# A minibinder for a Tremellales exonuclease domain-containing protein

A phenylalanine on a target helix stands out in a site made mostly of loops. The target is an exonuclease domain-containing protein from Tremellales, possibly shown as a single domain, and the binder is a helical minibinder of 87 residues. All structures and shifts in binding here are computed, not measured.

Target: MTSKYTLPDLNDYLAIDCEFVGCRSGQALAKVGIVNHEGSIILDTYVFVHPENIVDYRTSTSGIKPGDLDGAPTYEQVTSHIKSLLKDKILLGHTIFNDLSGIGHKHPYESFRDTALYCPLRRRMGIMREGEFPSLKKLAKAVLGRDIQVQDGRGHDPIEDARATMAIFLSVREEYEIALLEHRDCISGIPP

Starting binder: SVRDIIEKVIKALRDILRDLDLTPRNRRMIERLLRFVEEVDREIDDDGDGDEDILNRINYLFQVIYHLSDDPELERELKKVIRLLRQ

Co-folded model of the target and the binder:
Amino acid sequence: MTSKYTLPDLNDYLAIDCEFVGCRSGQALAKVGIVNHEGSIILDTYVFVHPENIVDYRTSTSGIKPGDLDGAPTYEQVTSHIKSLLKDKILLGHTIFNDLSGIGHKHPYESFRDTALYCPLRRRMGIMREGEFPSLKKLAKAVLGRDIQVQDGRGHDPIEDARATMAIFLSVREEYEIALLEHRDCISGIPP
Amino acid sequence: SVRDIIEKVIKALRDILRDLDLTPRNRRMIERLLRFVEEVDREIDDDGDGDEDILNRINYLFQVIYHLSDDPELERELKKVIRLLRQ
């Protein structure tokens, strides 16, 4: 009676956020943050990108400056580690498929949650068209009363952003999970 | 041009729906994406503002389908379209 659904265990969730630099072929993964449901850091790392391949550090967003990626683990080392961490986890993000594309990781169909795609959050922010997304900054302010991505010249912090994504998701977790179990059309671009 | 790319994307999506043996879920994803791109095509400004943003939005939805797909033939066709969007 109280619940005809069993919700996933809180320990099954990880939130991820990434930063990228611009390269000739598009963009390259340069920074990754992963946190658990308590906001504890699971991963916080730079990713090496050879300087000759970088055409735009995107410093205002990424916070990455020439030299910051020196000595960082390789793309292959980081992405192999991430794939191991994500095994059997439900992965949370804000436009998460950009992050997954950068990692080169395919995750199980039913194991994604995305605060930019969840229709109740989108409606709260007045976002009605597919392909448009509420900013994480505005969503964090509206839902949590939290100021993130403060303009101090340091760019975005993937840990801060992942923590905000986790907290926003947890505030709607029960409704989100039930909507998925009931096959509601509630995820922008993803039919039930 | 952005319009030329969008028209090629629409054709590719229609060819996918016609030619591939899609699961009901994959068919629904492609049909929804096609509807979105057709709406963009009707609304696009000839020399329009936001042209790069529009292609980035379309590319994201292709990334969604690519990452959710478990059909190698569909994945190969989606990669072709993603390459068009990355021009």

Each candidate is built on, and compared with, the running best, initially the starting binder. Residues numbered above 87 belong to the target.

## Helix 2 and its neighbors

The prediction is that F36G leaves binding about unchanged. The helix 2 phenylalanine rests against target E130, which glycine only grazes, so this contact seems dispensable. F36 stays.

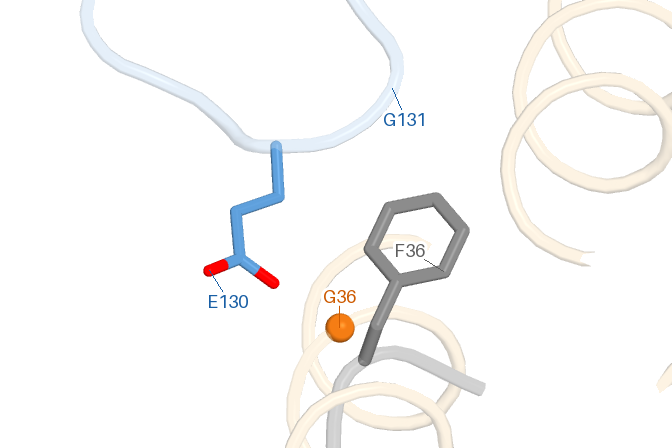
F36G near target E130 and G131, with the old side chain gray, the new one orange and target residues blue. Throughout, dashed lines are the polar contacts of just the one model drawn; the text counts only contacts that most of the models share.

If the binder undergoes R32S/E43D/V64T, its complex is predicted to form far less readily. Beforehand, R32 forms a salt bridge with target D185, E43 pairs with R129, and V64 on helix 3 touches F97 and I190. Shortening or losing charged groups and adding polarity at a hydrophobic contact could each hurt, but the variant has no reliable bound structure to inspect. It is dropped.

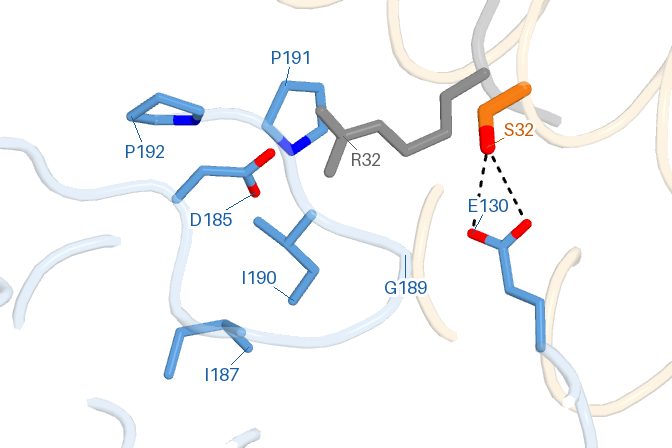
R32S near target E130, D185, I190 and P191.

L61V/S69Y/R86Y is predicted to impair binding. V61 on helix 3 meets target E130, whereas leucine only brushed G131 and G189. Loop residue 69 keeps its backbone hydrogen bond to K106, and position 86 remains outside the interface. Elsewhere, R28 loses P191 and P192, and R32 loses D185, which may explain the decline. None is kept.

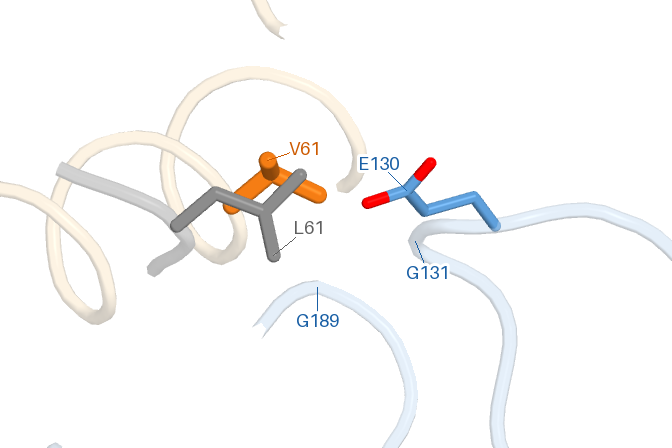
L61V near target E130, G131 and G189.

## Helix 3 and the surface around F97

R28A/L61M/H67A makes predicted binding stronger. A28 still touches target P191 but lacks arginine's hydrogen bond to the P192 backbone. The flexible M61 lies along E130 and G131. A67 retains F97 while giving up histidine's contacts with L100 and S101. Binder D53 also gains a salt bridge with R129. No single change can be credited, and all three enter the running best.

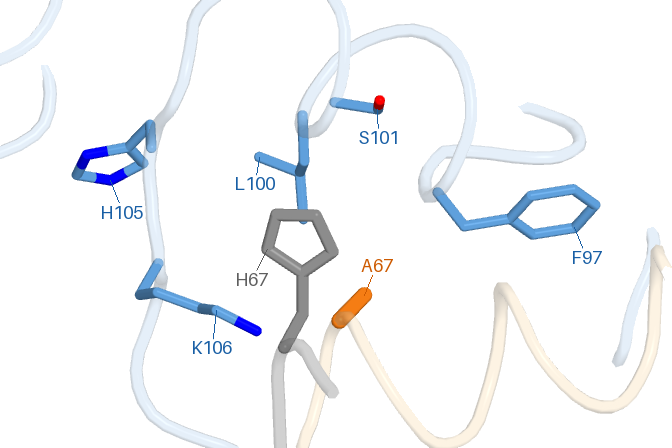
H67A near target F97, L100, S101 and K106.

The Y60N variant's affinity is estimated to be higher than that of the running best. Tyrosine leans on target F97 and F133. Asparagine leaves F97, keeps F133 and hydrogen-bonds to the G131 backbone. Glycine leaves its backbone accessible, so a compact amide plausibly suits this loop. N60 is carried forward.

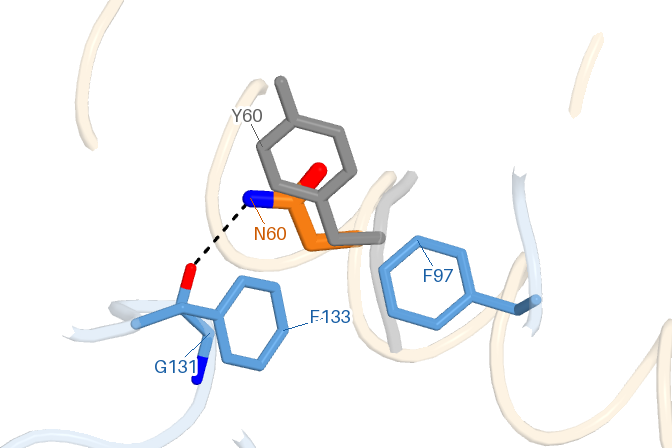
Y60N near target F97, G131 and F133.

The expectation is that Y66H leaves binding much as it is. Both residues hydrogen-bond to target K106 through their own backbone, which likely makes the ring's identity unimportant. Y66 stays.

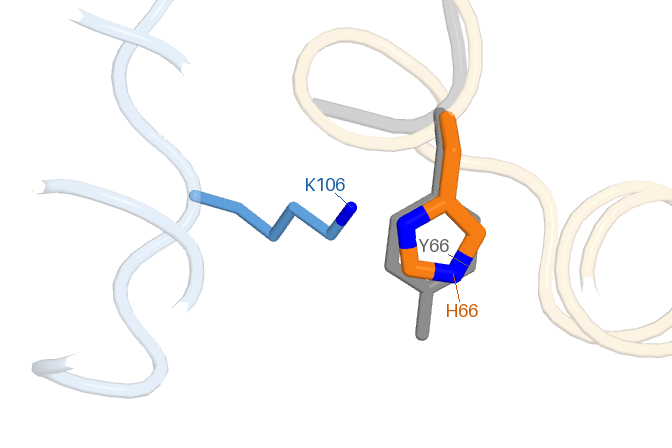
Y66H beside target K106.

If the binder undergoes N60L, its complex is expected to form far less readily. Leucine touches target F97, G131 and F133, but its side chain cannot make the hydrogen bond to G131. Elsewhere, R25 loses a salt bridge with E110, and R32 leaves P191 and pairs with E130. Since leucine and asparagine are similar in size, polarity appears to matter here. N60 stays.

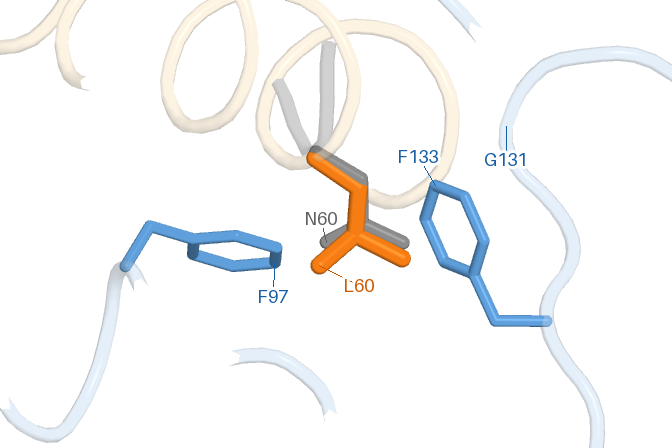
N60L near target F97, G131 and F133.

## The target's C-terminal loop

R32L is predicted to impair binding severely. Arginine pairs with target D185, hydrogen-bonds to the I190 backbone and lies against P191. Leucine merely touches I190, while binder A28 and M29 also lose P191. The long, charged side chain probably anchors helix 2, consistent with the earlier candidate containing R32S. R32 stays.

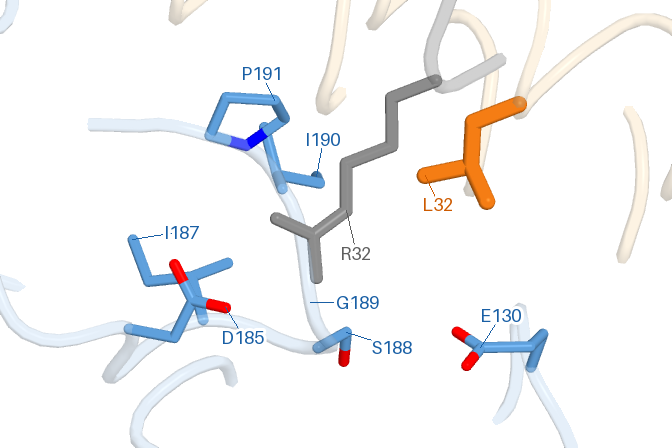
R32L near target D185, I190 and P191.

## Along helix 3

D53Y/Q63A/A67F makes computed binding weaker. Y53 replaces a salt bridge to target R129 with hydrogen bonds to R129 and E132, while binder D47 and D49 pick up R129. A63 keeps F97, but F67 leaves it for S101 and K106. The altered charge pairing or the shift at 67 could be responsible. The set is dropped.

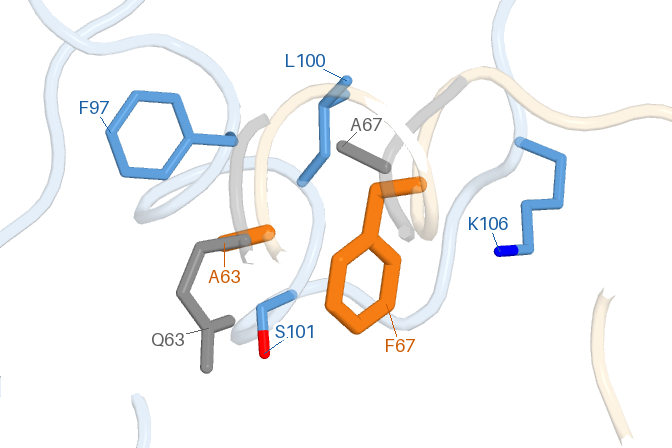
A67F and Q63A near target F97, L100, S101 and K106.

The L68A variant's affinity is estimated to exceed that of the running best. Leucine contacts target Y109, F112 and I190, and alanine keeps Y109 and I190. The R25–E110 salt bridge and R32's hydrogen bond to I190 also disappear. The contacts do not explain the gain, though a smaller residue may let the helix settle more comfortably. A68 joins the running best.

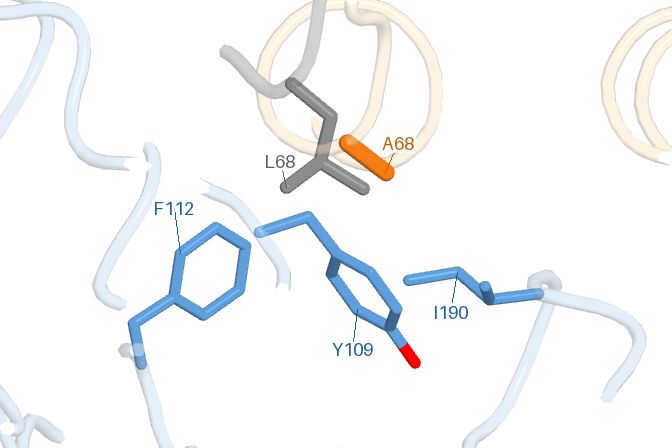
L68A near target Y109, F112 and I190.

## Around the rim

The prediction is that M29L barely alters binding. Methionine on helix 2 touches target P191, and leucine touches both P191 and I190. Either hydrophobic side chain seems adequate, and M29 stays.

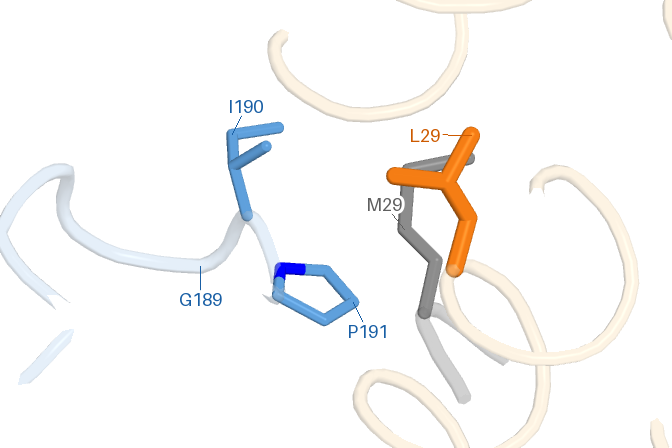
M29L near target G189, I190 and P191.

If the binder undergoes Q63M, its complex is predicted to form about as readily. Both side chains lie against target F97, suggesting that glutamine's amide is not essential to that contact. Q63 stays.

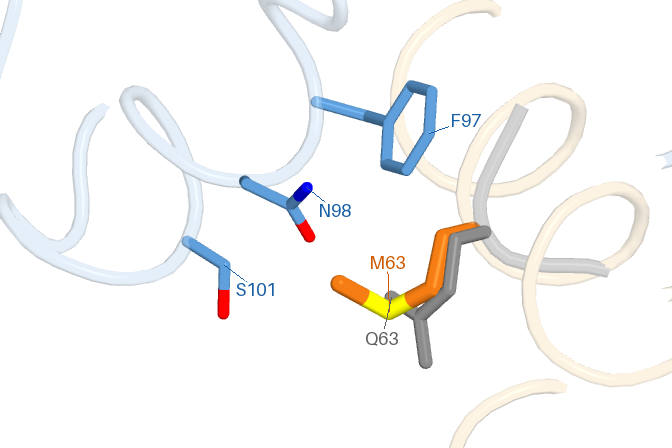
Q63M near target F97, N98 and S101.

E73D is expected to make little difference to binding. Neither acid at this helix 4 position has a lasting contact with the target. E73 stays.

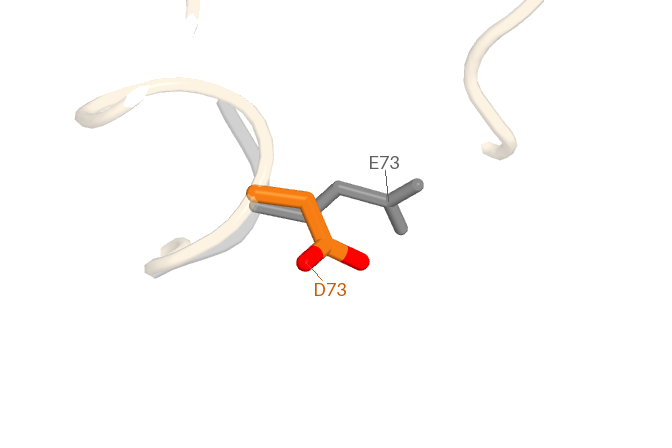
E73D, with no target residue close enough to draw.

T23S/M29L/M61Q makes predicted binding about the same. Loop position 23 stays clear of the target, and L29 keeps P191. Q61 preserves methionine's contacts with E130 and G131 and adds a hydrogen bond to the G131 backbone. R32 gains a salt bridge with E130, while A68 loses I190. The added polar contacts bring no net gain, and the set is dropped.

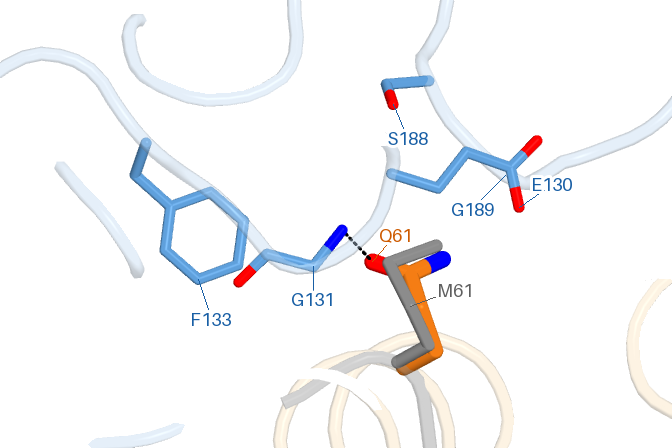
M61Q near target E130, G131 and F133.

## The end of helix 3 and target K106

The N60R/A67W/A68L variant's affinity is estimated to be lower than that of the running best. R60 keeps the hydrogen bond to target G131 and reaches F97. W67 spreads from F97 across L100, S101 and G104 to K106. L68 regains F112 but leaves Y109, and M61 loses E130. Crowding is plausible, and leucine already fared worse than alanine at 68, but the effects cannot be separated. None is kept.

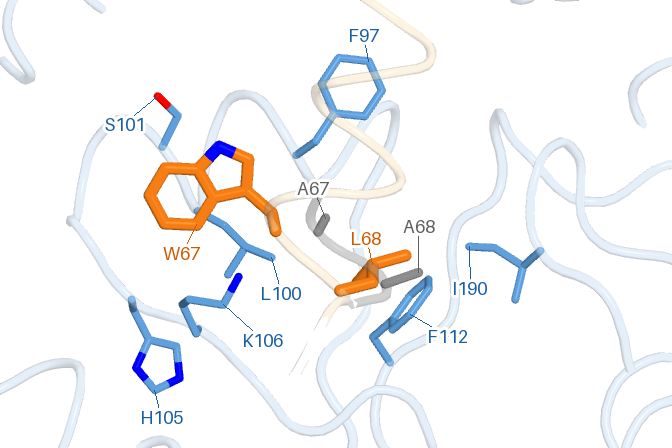
A67W and A68L near target F97, L100, S101, K106, F112 and I190.

The expectation is that A68S leaves binding roughly unchanged. Serine keeps target I190 and loses Y109. Alongside the leucine result, this suggests that small size matters more than hydrophobicity here. A68 stays.

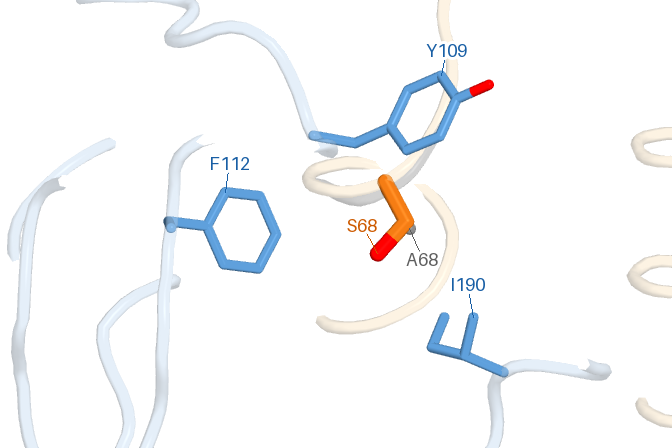
A68S near target Y109, F112 and I190.

If the binder undergoes S69Q, its complex is predicted to form about as readily. This loop position hydrogen-bonds to target K106 through its backbone, as it does with serine or tyrosine, so the side chain probably contributes little. S69 stays.

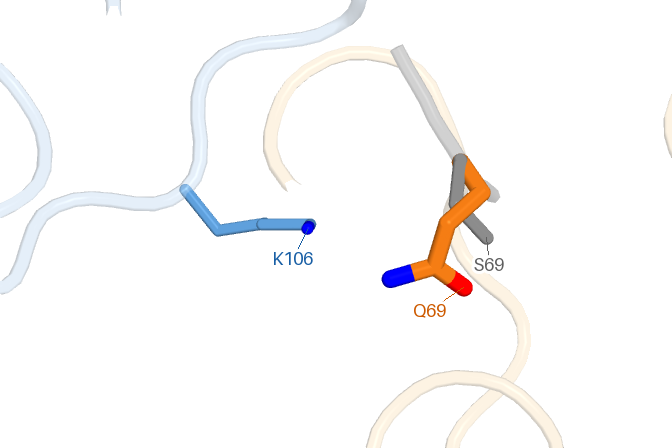
S69Q beside target K106.

F36M/Q63M/A67Y is predicted to make little difference to binding. M36 keeps target E130, and M63 keeps F97. Y67 retains F97, extends over L100, S101 and K106, and hydrogen-bonds to the S101 backbone, though alanine's backbone bond to K106 is gone. A large ring can evidently fit at 67 in this combination, without a net benefit. The set is dropped.

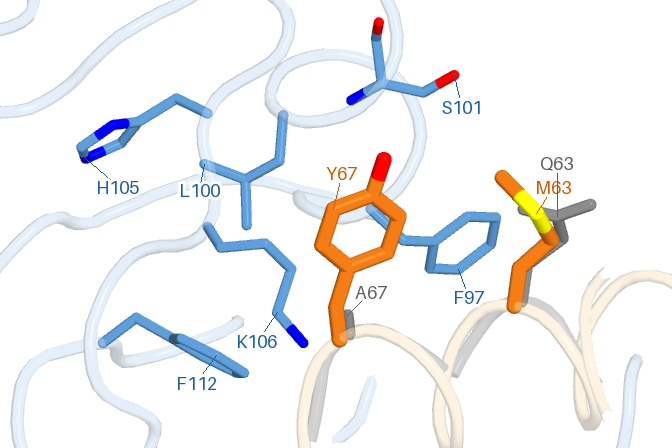
A67Y and Q63M near target F97, L100, S101 and K106.

## What this target wants

The best design carries R28A/Y60N/L61M/H67A/L68A. Its interface is modelled with confidence, and its predicted binding is far stronger than that of the starting binder.

Final binder: SVRDIIEKVIKALRDILRDLDLTPRNRAMIERLLRFVEEVDREIDDDGDGDEDILNRINNMFQVIYAASDDPELERELKKVIRLLRQ

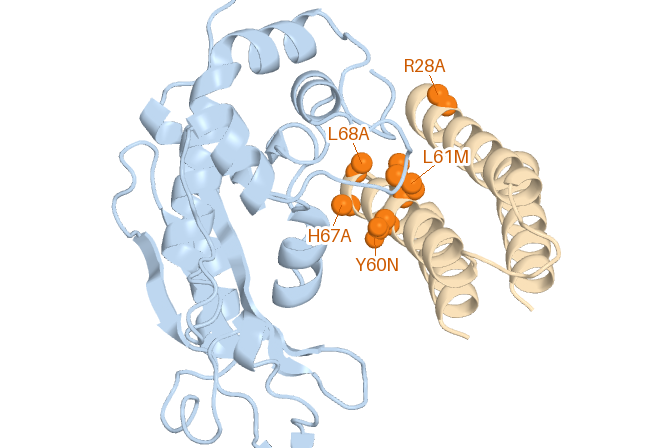
The final complex, with the target pale blue, the binder pale orange and side chains that differ from the start as orange spheres.

The predictions favor arginine at binder position 32, reaching target D185 and P191, and a compact polar residue at 60, where asparagine bonds to the G131 backbone. Leucine at either position is the clearest thing to avoid. At 68 they favor a small residue, alanine or serine, beside target I190.

Around these positions, binder V64 meets the hydrophobic F97, L117 and I190, while A28 and M29 cover P191. D53 pairs with target R129 and E75 with K106, which also bonds to the binder backbone at 66, 67 and 69. The side chains at 28, 53, 61, 64 and 67 were varied only in groups, and E75 not at all, so their individual worth is uncertain.

Binder positions 29, 36, 63, 66, 69 and 73 tolerate the single changes tried. Large rings at 67 add contacts, but no candidate introducing one improves predicted binding. Overall, the predictions favor well-placed polar side chains against the target's loops and little bulk at the end of helix 3.